# Nanobody variants against a Clan AA aspartic protease

The target was a Clan AA aspartic protease from Chloroflexota.

Target sequence: MGRTEVNATIIGPEVERDFTFLVDTGAVFVGLPAEAIEDLGLVPIPDGSRRFVTANGVVERDTYSAYGRLEEQGFLATVITSPIPLIGYELLENMRFRVNPVTQSLERVGDEEMWPPYQL

Starting nanobody, numbered sequentially: QVQLQESGGGSVQAGGSLKLSCAASGRSLIGYAIGWFRQAPGQDREFVATIGPYGRTNYADSVKGRFTISRDNAKNTGYLQMNSLKPEDTAVYYCAALPSASRTSVSDAKYWGQGTQVTVSS

Backbone model:
Amino acid sequence: MGRTEVNATIIGPEVERDFTFLVDTGAVFVGLPAEAIEDLGLVPIPDGSRRFVTANGVVERDTYSAYGRLEEQGFLATVITSPIPLIGYELLENMRFRVNPVTQSLERVGDEEMWPPYQL
Amino acid sequence: QVQLQESGGGSVQAGGSLKLSCAASGRSLIGYAIGWFRQAPGQDREFVATIGPYGRTNYADSVKGRFTISRDNAKNTGYLQMNSLKPEDTAVYYCAALPSASRTSVSDAKYWGQGTQVTVSS
């Protein structure tokens, strides 16, 4: 999977902002720069700190909760700090999207692929 | 696409109560504010109330203390409890999806319902 970018809105308690996210295949989280988290007014999840392995060792980071909108579809996501806006591929799959590896674009999964066949 | 359907309208005498519902289908409203607007005959559509995803509310001065907006995200539904109704509240009430609870202009709405009639007789 090559480089794919998606536009989405992240919604804080008082303000919202649009971002261009790089799709990250290794996570279910939304990543945002610390300044963006502060500007949105996001509040750390109580007792929600998590440990991450980085190039410089293990770090502990707060996690946040935020609403968002992508392709007019609302979502609720866990947010962590990141140097650039990142959106986890598993989150996109949970919202019924997939990446087309040829076009490097986001595609919506149809309703029939998600629900069992119609029964009456 | 988000489709909004209002229900719960009807006729009531002054001082009465009604509860309107706004059911959304197609996609979740979880990332939107839900708003109510109303339009009386010969008038422009006007803001009534909004509720954001975090529960922040905003009300028009004319309905504060009488109307209560709420939402149930699990049911993808918004509600407007209207108490102490007055003849001046007679209008078609429209549900709307808005970017935030602070956006109260008609031009801010992304999606609209079809409307439900509320008639308050004296």

All structures and effects on binding were computed predictions, not measurements.

## CDR2 and the surface around target Tyr67

The first variant combined Gly31Pro, Pro53Glu, Tyr54Trp and Ser100Asp. In the starting design, the initial reference, the Gly31 backbone hydrogen-bonded to target Arg69, Pro53 rested on target Tyr67, and Ser100 grazed target Glu16. Tyr54 lay against target Ile11, Gly12, Pro13 and Tyr67, hydrogen-bonding to the Ile11 and Tyr67 backbones. Introducing these swaps gave much looser predicted binding. No reliable pose emerged, and no single swap could be blamed.

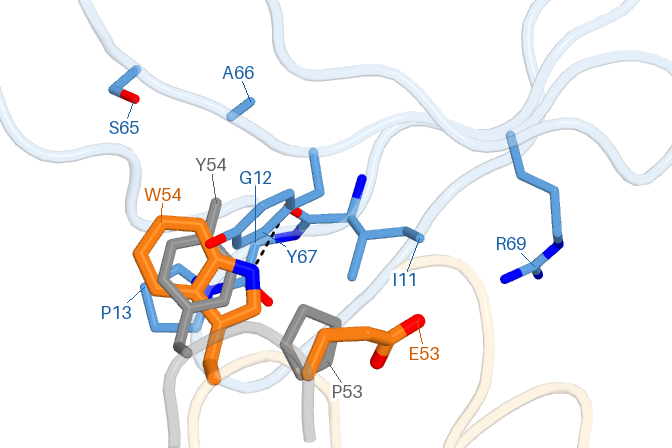
Tyr54Trp and Pro53Glu near target Ile11 and Tyr67, with old side chains gray, new ones orange and target residues blue. Dashes in these pictures mark polar contacts in a single prediction; the text follows the consensus of the predictions, so the two can differ.

Pro53Arg and Tyr54Ser replaced both CDR2 residues touching target Tyr67. With these swaps, binding was expected to be severely compromised. The binder could not be placed with confidence, perhaps because two rings suited to nonpolar packing had given way to polar side chains.

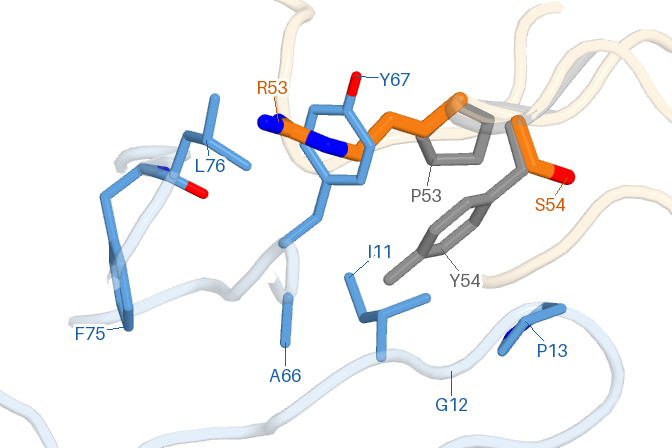
Tyr54Ser and Pro53Arg, overlaid on the reference pose, near target Pro13 and Tyr67.

Pro53Phe and Tyr54Arg changed the same pair beside target Tyr67. In this variant, modelled recognition of the target was far poorer. Its contacts were uncertain, but phenylalanine may have crowded the space that proline filled, or arginine may have suited the largely nonpolar patch badly.

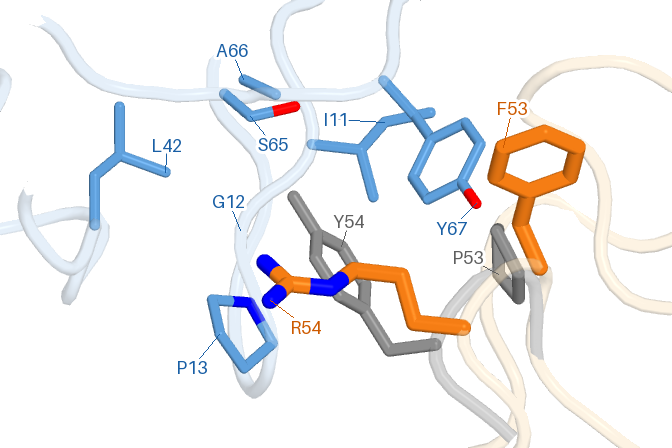
Tyr54Arg and Pro53Phe, overlaid on the reference pose, near target Ile11 and Tyr67.

## The loops around target Arg69 to Phe75

Tyr32Ile and Tyr111Arg replaced two tyrosines. Tyr32 lay against target Arg69 and hydrogen-bonded to the backbone of target Glu72, a residue that also took a hydrogen bond from binder Tyr111. The swaps led to a prediction of much looser binding. No pose was dependable, plausibly because neither replacement reproduced a ring tipped with a hydroxyl.

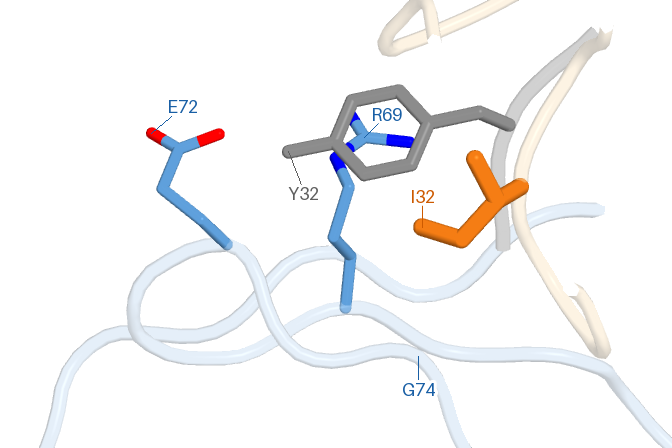
Tyr32Ile beside target Arg69, Glu72 and Gly74.

Ser28Leu and Gly31Arg enlarged two small residues, of which Ser28 brushed target Gly74 and Gly31 bonded through its backbone to target Arg69. Binding was predicted to be badly compromised. The geometry was unresolved, although an arginine next to target Arg69 could have brought both crowding and repulsion.

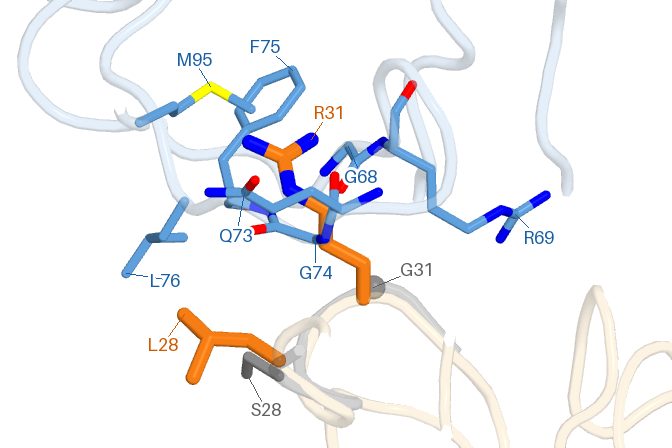
Gly31Arg and Ser28Leu, overlaid on the reference pose, near target Arg69 and Gly74.

Arg27Lys, Ile30Asp, Tyr32Arg and Arg56Trp came together. Arg27 touched target Gln73, Ile30 covered target Tyr67, Gly74 and Phe75, Tyr32 met target Arg69 and Glu72, and Arg56 formed a salt bridge with target Glu14. Computed recognition was far poorer. No trustworthy pose was found; a charge against aromatic rings and loss of the salt bridge were among the possible causes.

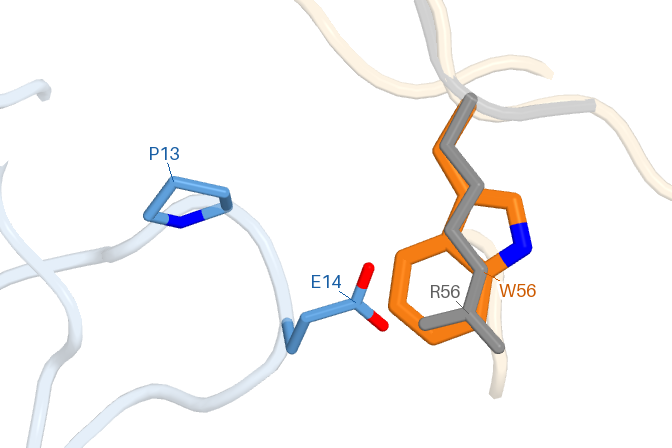
Arg56Trp, overlaid on the reference pose, near target Pro13 and Glu14.

Tyr32Glu and Ser100His replaced the ring on target Arg69 and the serine grazing target Glu16. Introducing them gave looser predicted binding. The binder's placement was uncertain. Glutamate could in principle pair with arginine, but any such attraction apparently failed to offset what the two swaps cost.

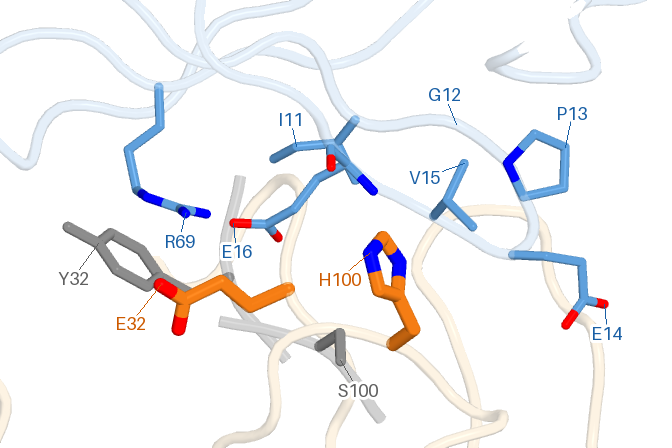
Ser100His and Tyr32Glu near target Glu16 and Arg69.

Ser28Thr and Tyr111Phe altered a light contact with target Gly74 and a hydrogen bond to target Glu72. Binding was expected to be improved, and this variant became the reference. Thr28 still only skimmed target Gly74, binder Ile30 lost its contact there, and Phe111 rested against target Glu72. The hydroxyl at binder position 111 thus seemed dispensable, though neither swap could be credited alone.

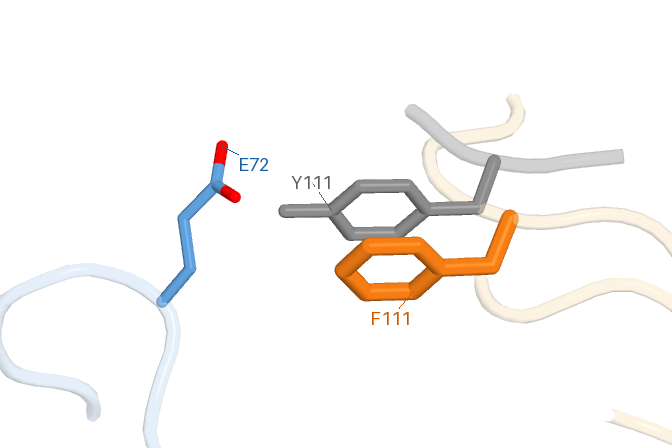
Tyr111Phe beside target Glu72.

## CDR1 and CDR2, from target Glu14 to Glu72

Arg27Ser, Thr28Trp, Tyr32Pro and Arg56Gln followed. Arg27 sat near the like charge of target Arg108, Thr28 skimmed target Gly74, Tyr32 engaged target Arg69 and Glu72, and Arg56 paired with target Glu14. Modelled recognition was far poorer. No credible pose remained; proline may have distorted CDR1, and neutral glutamine could not form a salt bridge.

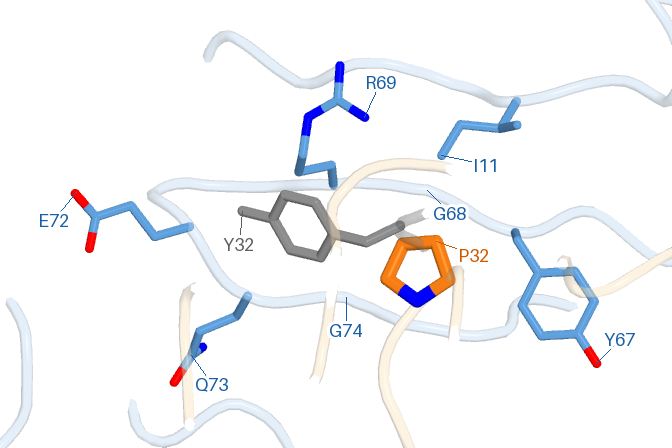
Tyr32Pro near target Arg69 and Glu72.

Tyr32Phe and Arg56Tyr changed the residues bonding to the target Glu72 backbone and to target Glu14. These swaps gave looser predicted binding. Phe32 kept its packing without the hydrogen bond, and Tyr56 lay on target Pro13 and Glu14 without a charge pair. Either loss may have outweighed a new salt bridge from binder Lys110 to target Glu72.

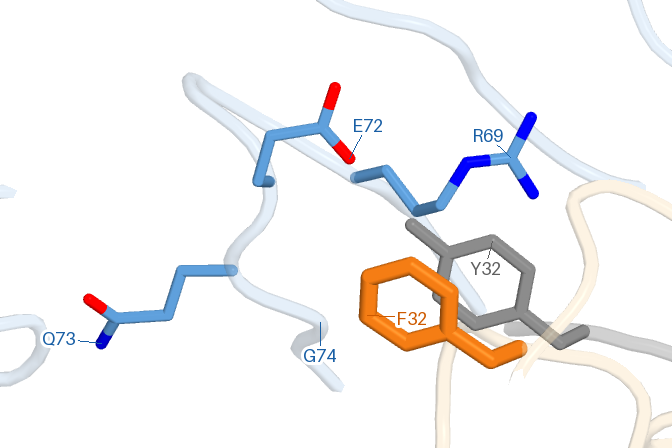
Tyr32Phe near target Arg69 and Glu72.

Arg27Phe, Tyr54Phe, Pro99Ile and Ser100Gly were combined. Arg27 lay near target Arg108, Tyr54 bonded to the target Ile11 backbone, the Pro99 backbone bonded to target Arg69, and Ser100 grazed target Glu16. Binding was expected to be essentially untouched, and the reference stayed. Phe54 lost target Ile11 but kept its other packing, while Ile99 leaned on target Arg69. New hydrogen bonds from binder Gly26 and Thr28 to target Gln73 and Gly74 may have offset the losses.

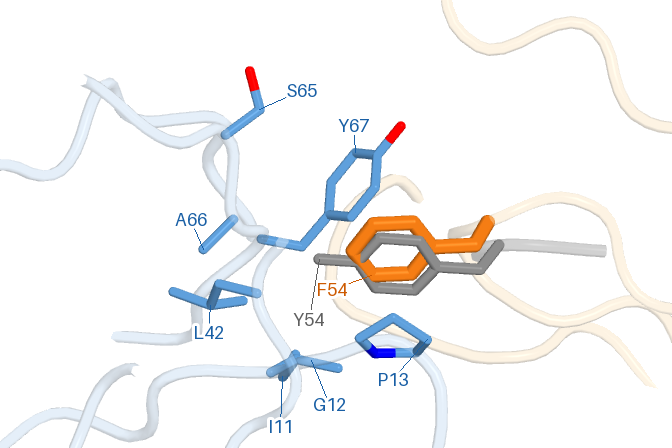
Tyr54Phe near target Ile11, Pro13 and Tyr67.

Tyr32Asp and Tyr54Ser replaced the rings lying on target Arg69 and Tyr67, respectively. In this variant, predicted recognition was far poorer. The complex could not be modelled reliably, probably because short polar side chains could not cover the same surfaces.

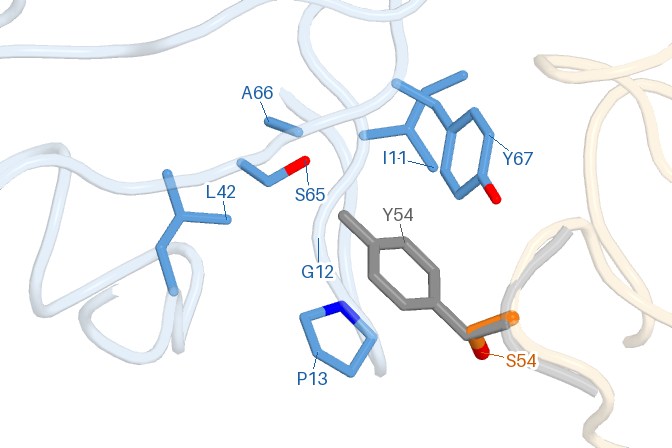
Tyr54Ser, overlaid on the reference pose, near target Ile11 and Tyr67.

## The target strand at Gln73 and the neighbouring contacts

Gly26Glu and Arg27Leu changed a glycine with no steady contact and the arginine near target Arg108. Introducing them gave tighter predicted binding, and both were carried forward. The Glu26 backbone bonded to target Gln73, although its charge lay near target Asp111, and Leu27 only brushed target Glu72 and Gln73. Binder Thr28 gained backbone bonds to target Gln73 and Gly74. These bonds and reduced repulsion from target Arg108 may have helped, though earlier variants lacking Arg27 had not improved.

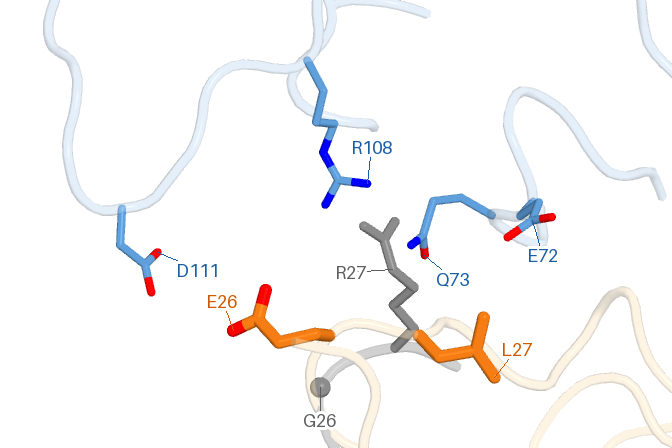
Arg27Leu and Gly26Glu near target Gln73, Arg108 and Asp111.

Tyr54Met and Phe111Lys replaced the rings against target Tyr67 and Glu72. Binding was predicted to be severely compromised. No firm pose emerged; flexible chains may have substituted poorly for flat rings, even with lysine's charge complementing target Glu72.

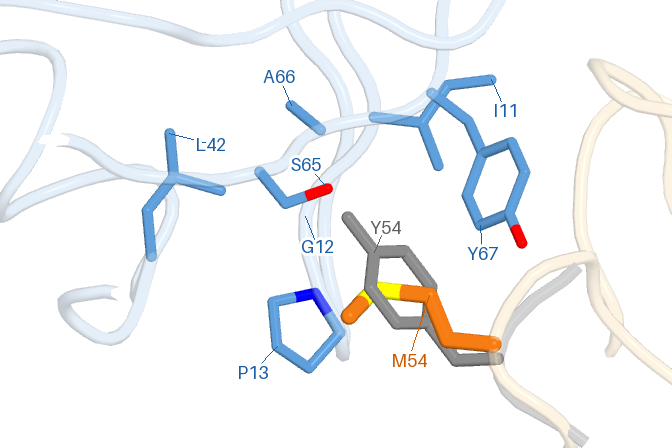
Tyr54Met near target Ile11, Pro13 and Tyr67.

Thr28Ser, Ile30Leu, Arg56Lys and Ala101Pro came next. Thr28 bonded to target Gln73 and Gly74, Ile30 touched target Tyr67 and Gly74 to Leu76, Arg56 paired with target Glu14, and Ala101 had no lasting contact. Modelled recognition was better, making this the reference. Ser28 added a hydrogen bond to the target Gly74 backbone, Leu30 touched only target Tyr67 and Phe75, and Lys56 kept the salt bridge. Pro101 made no steady contact, and binder Phe111 left target Glu72. The added bond may have contributed, but no swap was isolated.

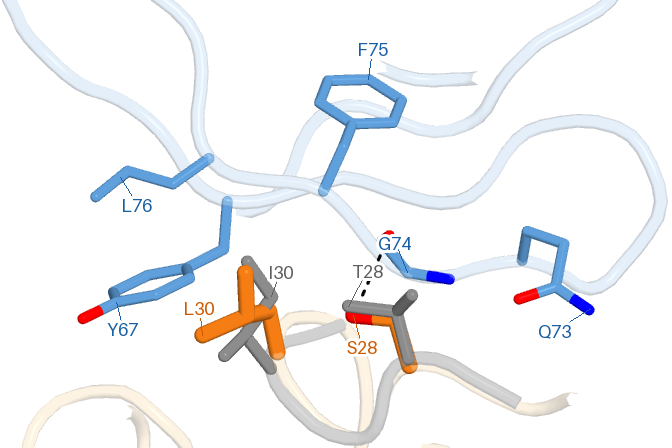
Ile30Leu and Thr28Ser near target Tyr67, Gly74 and Phe75.

Tyr32Leu and Tyr54Trp replaced the tyrosines hydrogen-bonded to target Glu72 and Ile11. The swaps gave much looser computed binding. The contacts were undetermined; leucine may have lacked the reach, or tryptophan may have been too bulky.

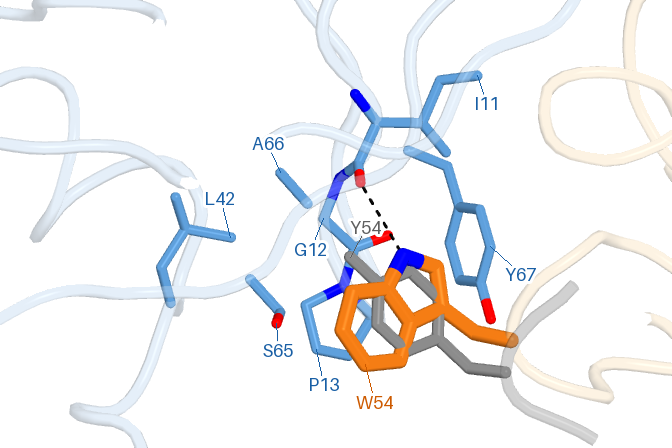
Tyr54Trp near target Ile11, Pro13 and Tyr67.

Tyr32Trp and Pro99Ala changed two partners of target Arg69, with Tyr32 also bonding to both the backbone and side chain of target Glu72. Binding was expected to be about unchanged, so the reference was retained. Trp32 kept the packing and the bond to the target backbone, Ala99 kept proline's backbone bond, and binder Phe111 regained target Glu72. A ring with a hydrogen-bond donor therefore seemed sufficient at binder position 32.

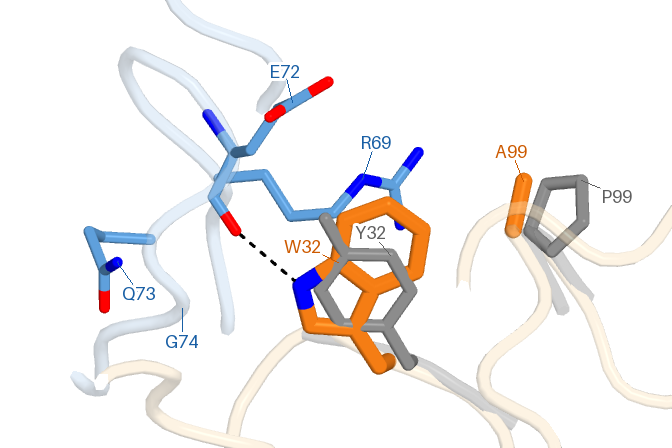
Tyr32Trp and Pro99Ala near target Arg69 and Glu72.

## The whole interface

The best design carried Gly26Glu, Arg27Leu, Ile30Leu, Arg56Lys, Ala101Pro and Tyr111Phe, with position 28 back at serine. Its predicted binding was far better than that of the starting design, and its interface was confidently modelled.

Final sequence: QVQLQESGGGSVQAGGSLKLSCAASELSLLGYAIGWFRQAPGQDREFVATIGPYGKTNYADSVKGRFTISRDNAKNTGYLQMNSLKPEDTAVYYCAALPSPSRTSVSDAKFWGQGTQVTVSS

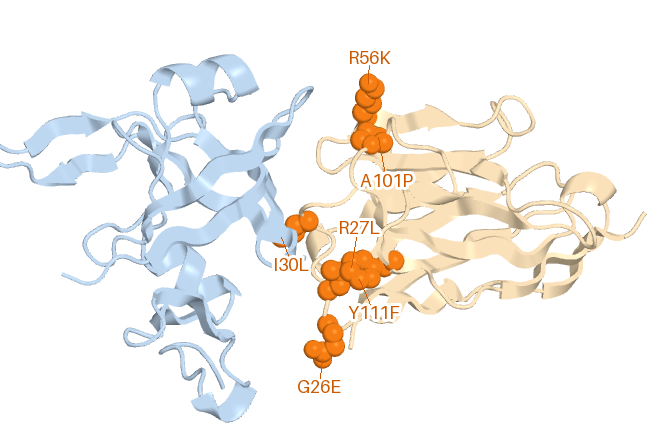
The final complex, with the target pale blue, the binder pale orange and side chains that differ from the start as orange spheres.

The predictions favored two aromatic anchors on the binder: tyrosine or tryptophan at 32, against target Arg69 and Glu72, and tyrosine at 54, against target Ile11 to Pro13 and Tyr67, where phenylalanine was tolerated once. They also favored a positive charge at 56 for target Glu14, an aliphatic residue at 30 for target Tyr67 and Phe75, and a small hydroxyl-bearing residue at 28, within a stretch hydrogen-bonded to target Gln73 and Gly74. Binder Gly31 and Pro99 held target Arg69 through their backbones, and Pro53 rested on target Tyr67.

The predictions disfavored nonaromatic residues at 32 or 54, tryptophan at 54, replacement of Gly31 or Pro53, and a positive charge at 111. Because every variant combined swaps, each of these preferences remained an inference.